# Interface swaps in an antibody Fv against a RelE/ParE family toxin

The starting design was an antibody Fv that sat mainly on loops of a type II toxin-antitoxin system RelE/ParE family toxin from *Phaeodactylibacter*. All structures and outcomes here are model predictions, not experimental results.

Target: MVKKYKVRITPKARQDLSQIVQYLRRSESNTVATNVKRGIMEAIGRLETYPESHEAFKEISTEQVVFRRMLKWEYKIVYTVDKEELVVLVVKIYHSHQRQEEIIDELKS

Starting design: VH: QVQLQQPGSELVRPGASVKLSCKASGYTFTDSYVHWVKQRPGQGLEWIGNIFPGSDDINYNEKFKRKATLTVDTSSNTAYMELSSLTSEDSAVYFCTVRSFHYWGQGTSVTVSS VL: DVVMTQTPLSLPVSLGDQASISCRSSQSHQLYNRLGIVHWYLQKPGQSPKLLIYKVSNRASGVPDRFSGSGSGTDFTLKISRVEAEDLGVYFCSQTLFTPITFGGGTKLEIK

H: and L: mark the binder's heavy and light chains, and target residues have no prefix. Numbering is sequential along each chain.

The heavy chain met a charged patch: H:D31 paired with K3 and H:D57 with K83, while H:S32, H:S100 and the H:Y33 backbone hydrogen-bonded to E84. In the light chain, L:L31 and L:L35 lay against F67, L:K55 paired with D82, and CDR-L3 followed the loop from T62 to V65. Each variant was built on the current lead, initially this design.

## 1. L:T99V

The modeled complex suggested that L:T99V left binding essentially unchanged. Valine gave up threonine's hydrogen bonds to E63 and Q64 but rested against both, so those bonds appeared dispensable. The swap was not kept.

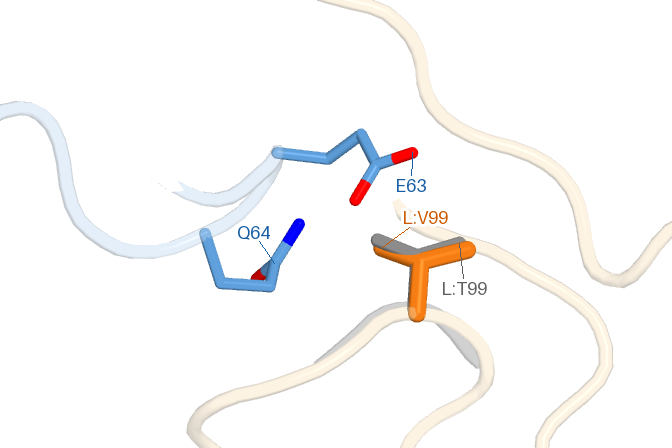
L:T99V beside E63 and Q64, with the old side chain gray, the new one orange and target residues blue. Each close-up shows one of several predicted models, with close polar atoms joined by dashes; the text follows the consensus of the predictions, so the two can differ.

## 2. L:R34G

The predicted outcome of L:R34G was a less stable complex. This CDR-L1 arginine had leaned on K12 and hydrogen-bonded to the V91 backbone. The glycine variant could not be placed reliably, perhaps reflecting lost packing or a floppier loop.

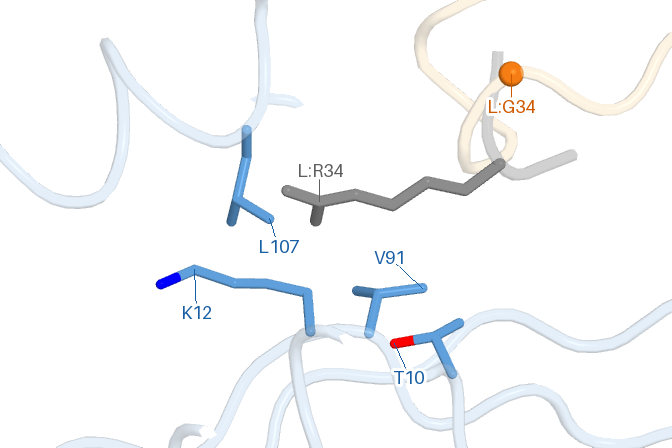
L:R34G near T10, K12, V91 and L107.

## 3. H:S100N

All told, H:S100N was expected to bind much like the current lead. The hydrogen bond from this CDR-H3 position moved from E84 to E85, and L:R34 lost its bond to V91 without evident cost. The starting design remained the lead.

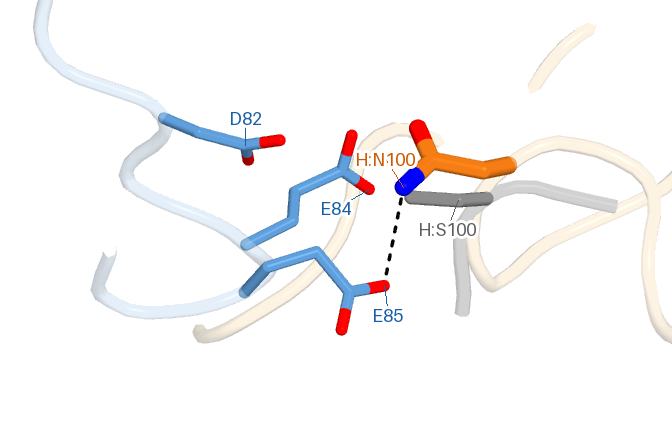
H:S100N beside D82, E84 and E85.

## 4. L:Y32F + L:F98L + L:I101P

This variant was predicted to be affinity-lowering. L:F98 had contacted T62 and L:I101 had contacted Q64, while L:Y32 had no steady partner. No dependable pose emerged; proline may have distorted CDR-L3, but the swaps were not separated.

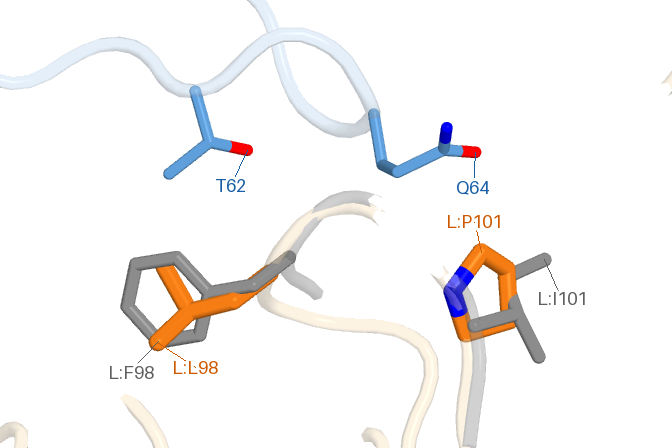
L:F98L and L:I101P, overlaid on the earlier pose, near T62 and Q64.

## 5. L:L35P

Modeling suggested that L:L35P loosened binding. Leucine had packed against the F67 ring, and the variant's placement was uncertain. Proline probably both reduced that nonpolar contact and constrained the CDR-L1 backbone.

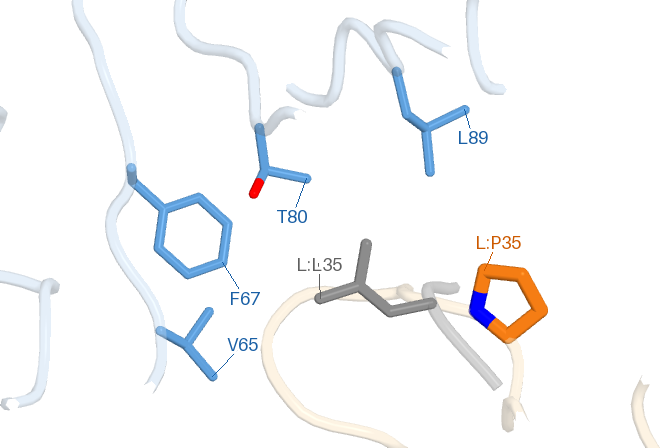
L:L35P near V65, F67, T80 and L89.

## 6. H:S100K

The computed outcome of H:S100K was a more stable complex. In place of serine's hydrogen bond to E84, lysine formed a salt bridge with D82 and lay along E84 and E85. L:K55 lost its own bridge to D82, while L:L31 reached V91. A long, positive side chain plausibly suited this acidic cluster, and the variant became the current lead.

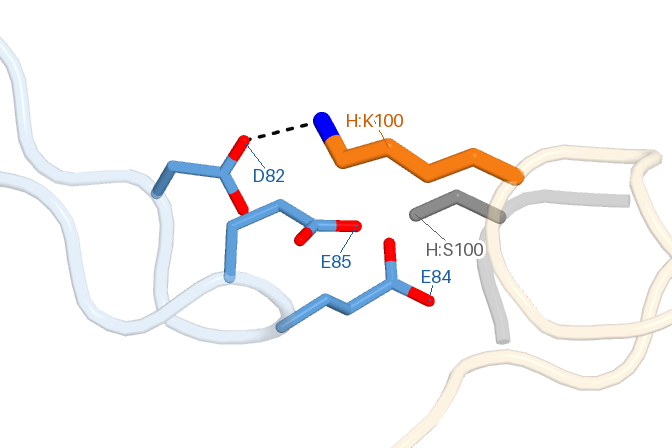
H:S100K beside D82, E84 and E85.

## 7. H:R99G + L:Y32R + L:R34L

Overall, this variant was predicted to bind far more weakly. In the current lead, H:R99 grazed E84, L:Y32 hydrogen-bonded to the I60 backbone, and L:R34 engaged K12 and V91. Without a trustworthy new pose or separate tests of these swaps, none could be singled out.

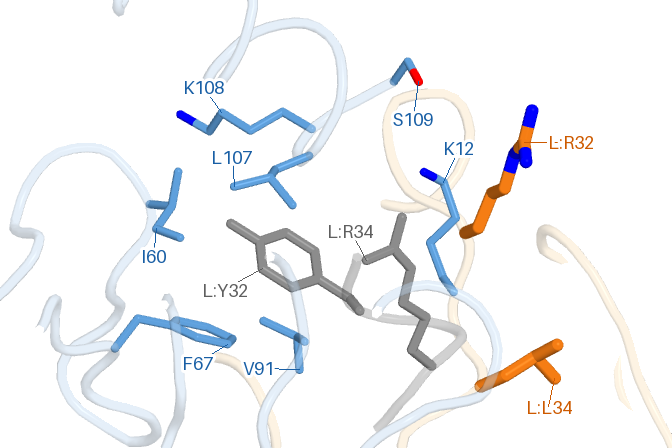
L:Y32R and L:R34L, overlaid on the earlier pose, near K12, I60, F67 and V91.

## 8. H:K100A

H:K100A was classed as affinity-lowering in the predictions. Alanine lost the D82 salt bridge and only brushed E84 and E85. L:K55 regained D82 and H:N50 bonded to Q64, but these apparently did not replace lysine's charge and reach.

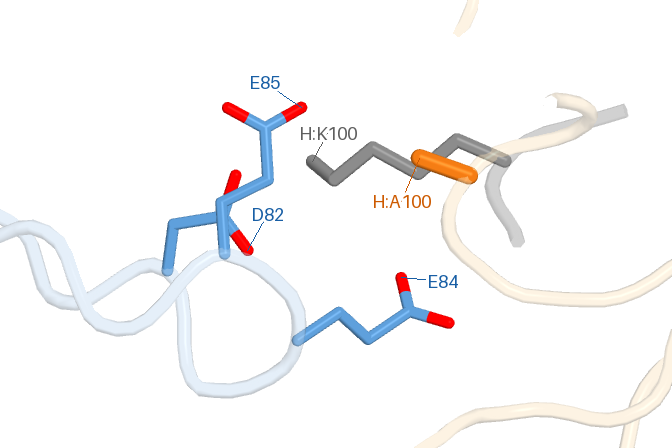
H:K100A beside D82, E84 and E85.

## 9. H:S32G + H:Y33E + L:Y32P

The model suggested that these swaps greatly loosened binding. H:S32 and H:Y33 had held E84, the tyrosine also covering K83, and L:Y32 had bonded to I60. The variant had no well-defined pose. Repulsion between the new glutamate and E84 was one possible cause, and altered loop shapes another.

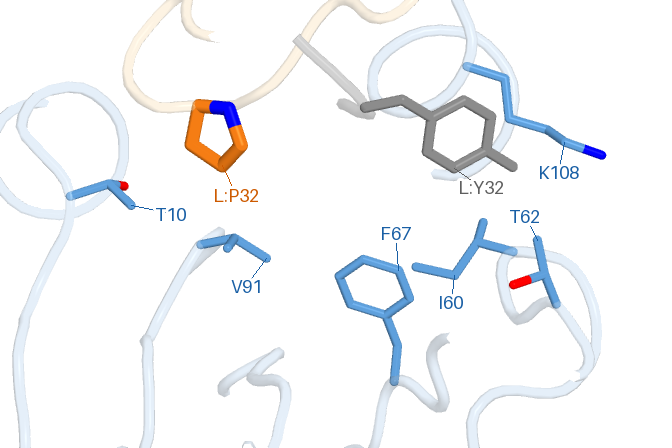
L:Y32P, overlaid on the earlier pose, near I60, T62, F67 and K108.

## 10. L:L97F

The predicted outcome of L:L97F was a much more stable complex. Phenylalanine kept leucine's backbone hydrogen bond to T62 and its packing with T62 and V65, and also reached F67. L:Q30 gained contact with L107 and L:T99 bonded to the E63 backbone, while L:F98 eased off T62. The larger ring probably filled the hydrophobic patch better. This variant became the current lead.

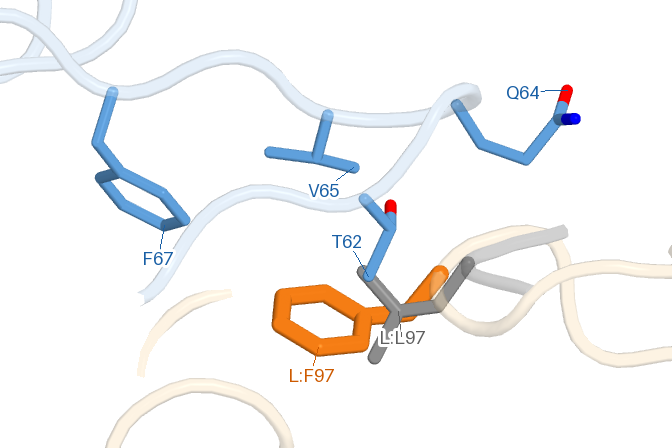
L:L97F beside T62, Q64, V65 and F67.

## 11. L:H29N

On balance, L:H29N was expected to bind no differently. Asparagine rested against K108 as histidine had, suggesting that the ring was unnecessary. L:L35 gained contact with V65, but the swap was not adopted here.

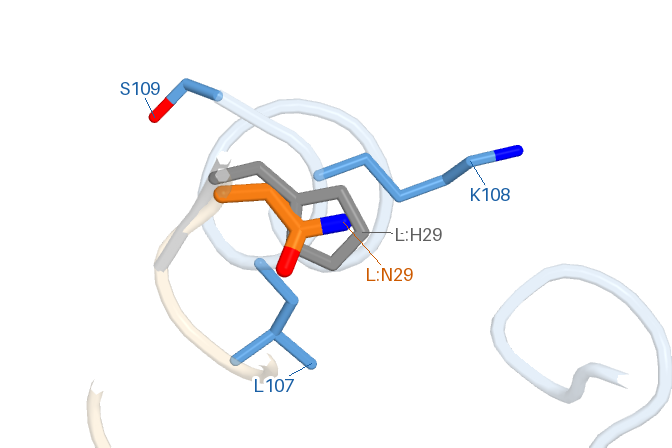
L:H29N near L107, K108 and S109.

## 12. L:T99S

L:T99S was computed to be affinity-preserving. Serine still hydrogen-bonded to E63 and Q64 and lay against E63, so threonine's methyl group seemed to add little. The current lead was unchanged.

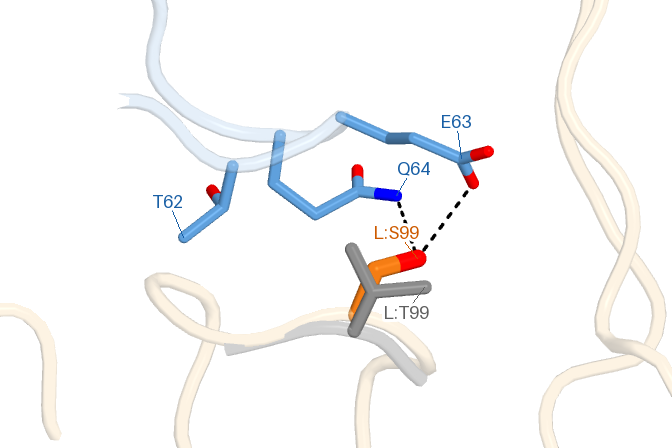
L:T99S beside T62, E63 and Q64.

## 13. H:S55D + L:G36N + L:T99S

The modeled complex suggested that this combination loosened binding. In a shifted pose, H:D55 formed a salt bridge with K3 where serine had no steady contact, L:N36 stayed as unengaged as glycine, and L:S99 made only a backbone bond with Q64.

H:F52 and H:D57 also reached K3, and H:H35 bonded to E84. However, H:D31 lost K3, and H:S32 and H:Y33 lost their hydrogen bonds to E84. The new contacts apparently did not repay the disturbance of CDR-H1.

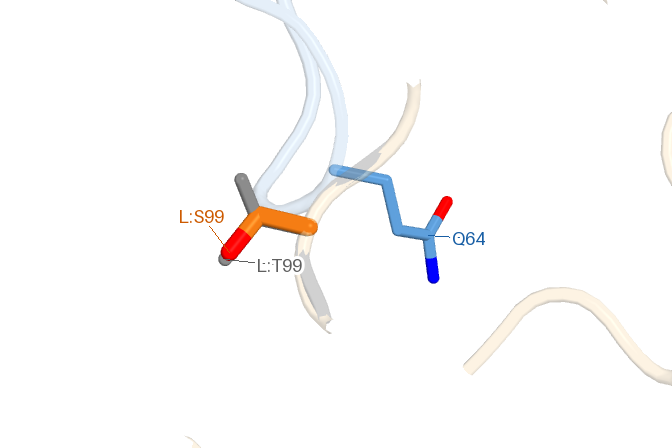
L:T99S beside Q64, with the earlier binder overlaid on the new pose.

## 14. L:H29N + L:I37Y + L:T99S

The computed outcome of these swaps was a more stable complex. L:Y37 packed against V65, which isoleucine had only skimmed, while L:N29 and L:S99 kept their predecessors' partners. L:L35 gained L89 and V91, and L:R34 lost its V91 hydrogen bond.

Since the other swaps had been neutral individually, added packing from tyrosine was a plausible explanation, although L:I37Y was never tested alone. All three swaps passed into the current lead.

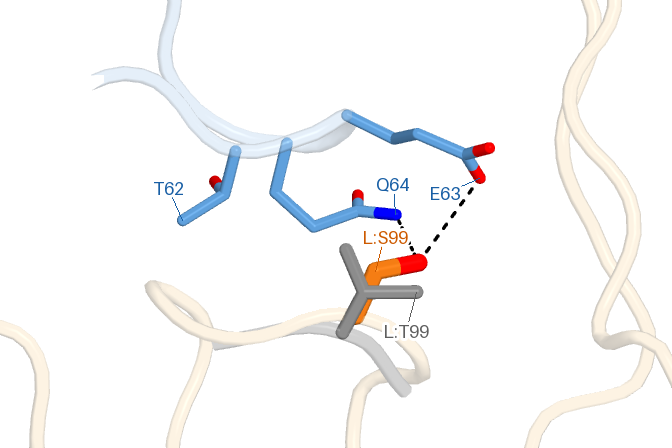
L:T99S near T62, E63 and Q64.

## 15. L:F97N

All told, L:F97N was predicted to bind much more weakly. Phenylalanine had spanned T62, V65 and F67, and the asparagine variant could not be positioned with confidence. Together with the earlier gain over leucine, this implied a preference for nonpolar bulk.

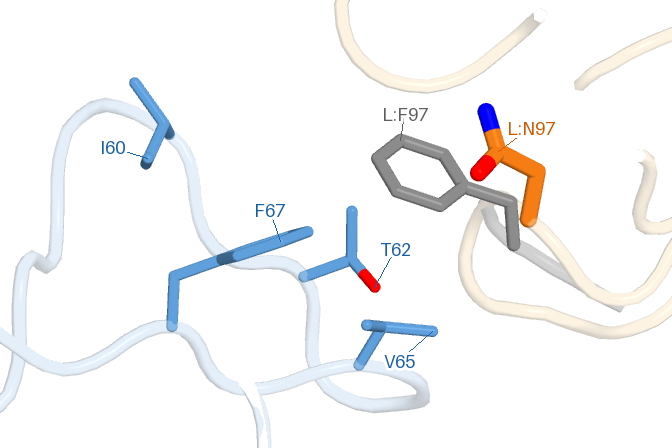
L:F97N, overlaid on the earlier pose, near I60, T62, V65 and F67.

## 16. L:F98S

L:F98S was predicted to be strongly affinity-lowering. Both side chains made only glancing contact with T62 and Q64. L:Q30 even gained hydrogen bonds to E106 and S109, and L:S99 gained packing with Q64. The contacts did not explain this result.

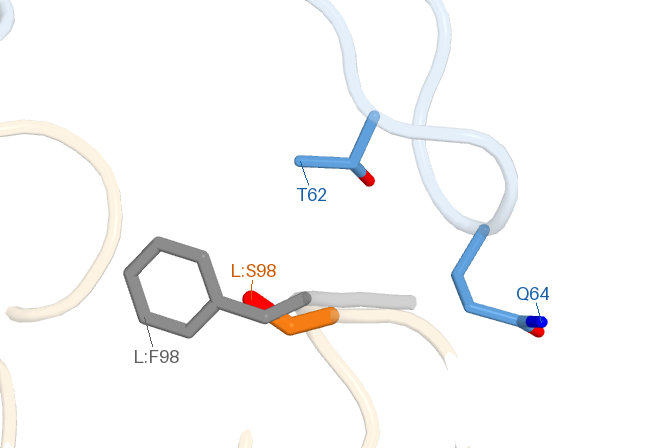
L:F98S beside T62 and Q64.

## 17. L:Q30L + L:L31Y + L:L35Y

Modeling suggested that these swaps sharply loosened binding. L:Q30 had engaged L107, and the leucines had together covered I60, F67, L89, V91 and L107. No reliable pose resulted. Tyrosines may have been too bulky or polar for that surface, though the individual effects were unresolved.

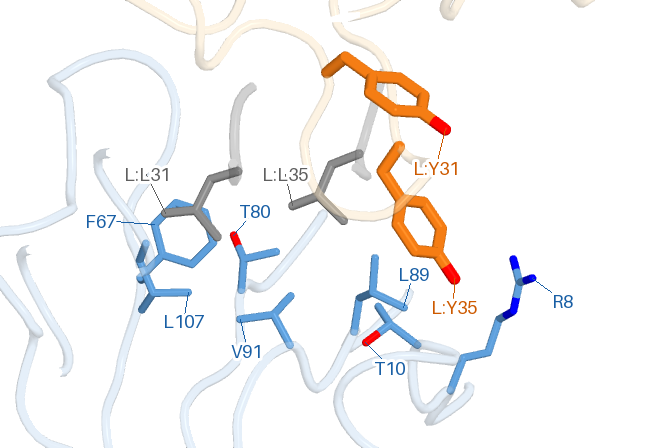
L:L31Y and L:L35Y, overlaid on the earlier pose, near F67, L89, V91 and L107.

## Final design and target preferences

The best design was variant 14, carrying H:S100K + L:H29N + L:I37Y + L:L97F + L:T99S. It was predicted to bind far better than the starting design, through a confidently modeled interface.

Final design: VH: QVQLQQPGSELVRPGASVKLSCKASGYTFTDSYVHWVKQRPGQGLEWIGNIFPGSDDINYNEKFKRKATLTVDTSSNTAYMELSSLTSEDSAVYFCTVRKFHYWGQGTSVTVSS VL: DVVMTQTPLSLPVSLGDQASISCRSSQSNQLYNRLGYVHWYLQKPGQSPKLLIYKVSNRASGVPDRFSGSGSGTDFTLKISRVEAEDLGVYFCSQTFFSPITFGGGTKLEIK

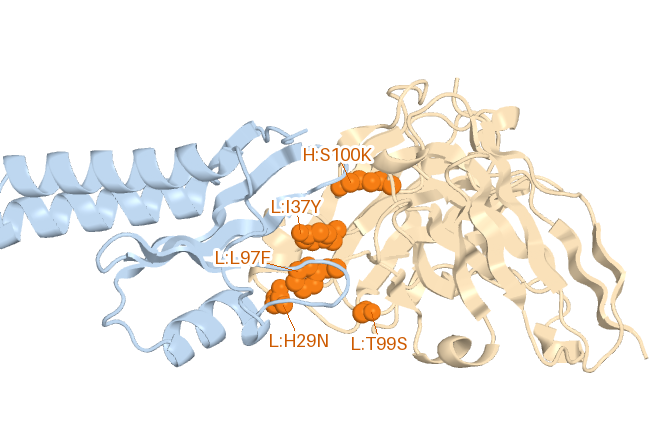
The final complex, with the target pale blue, the binder pale orange and side chains that differ from the start as orange spheres.

The predictions favored nonpolar coverage of the surface around V65, F67 and V91: phenylalanine at L:97, the retained leucines at L:31 and L:35, and probably tyrosine at L:37. At the acidic patch of D82, E84 and E85, they favored a long, positive side chain at H:100. Nearby, the final design kept H:S32 and H:Y33 bonded to E84, and the aromatic H:F52 and acidic H:D57 against K83.

L:29 accepted histidine or asparagine, and L:99 accepted threonine, serine or valine. The predictions argued against small polar residues at L:97 or L:98, glycine at L:34, proline at L:35 and trimming H:K100 to alanine. They also disfavored the combinations that replaced the CDR-L1 leucines with tyrosines or disturbed the hold of CDR-H1 on E84.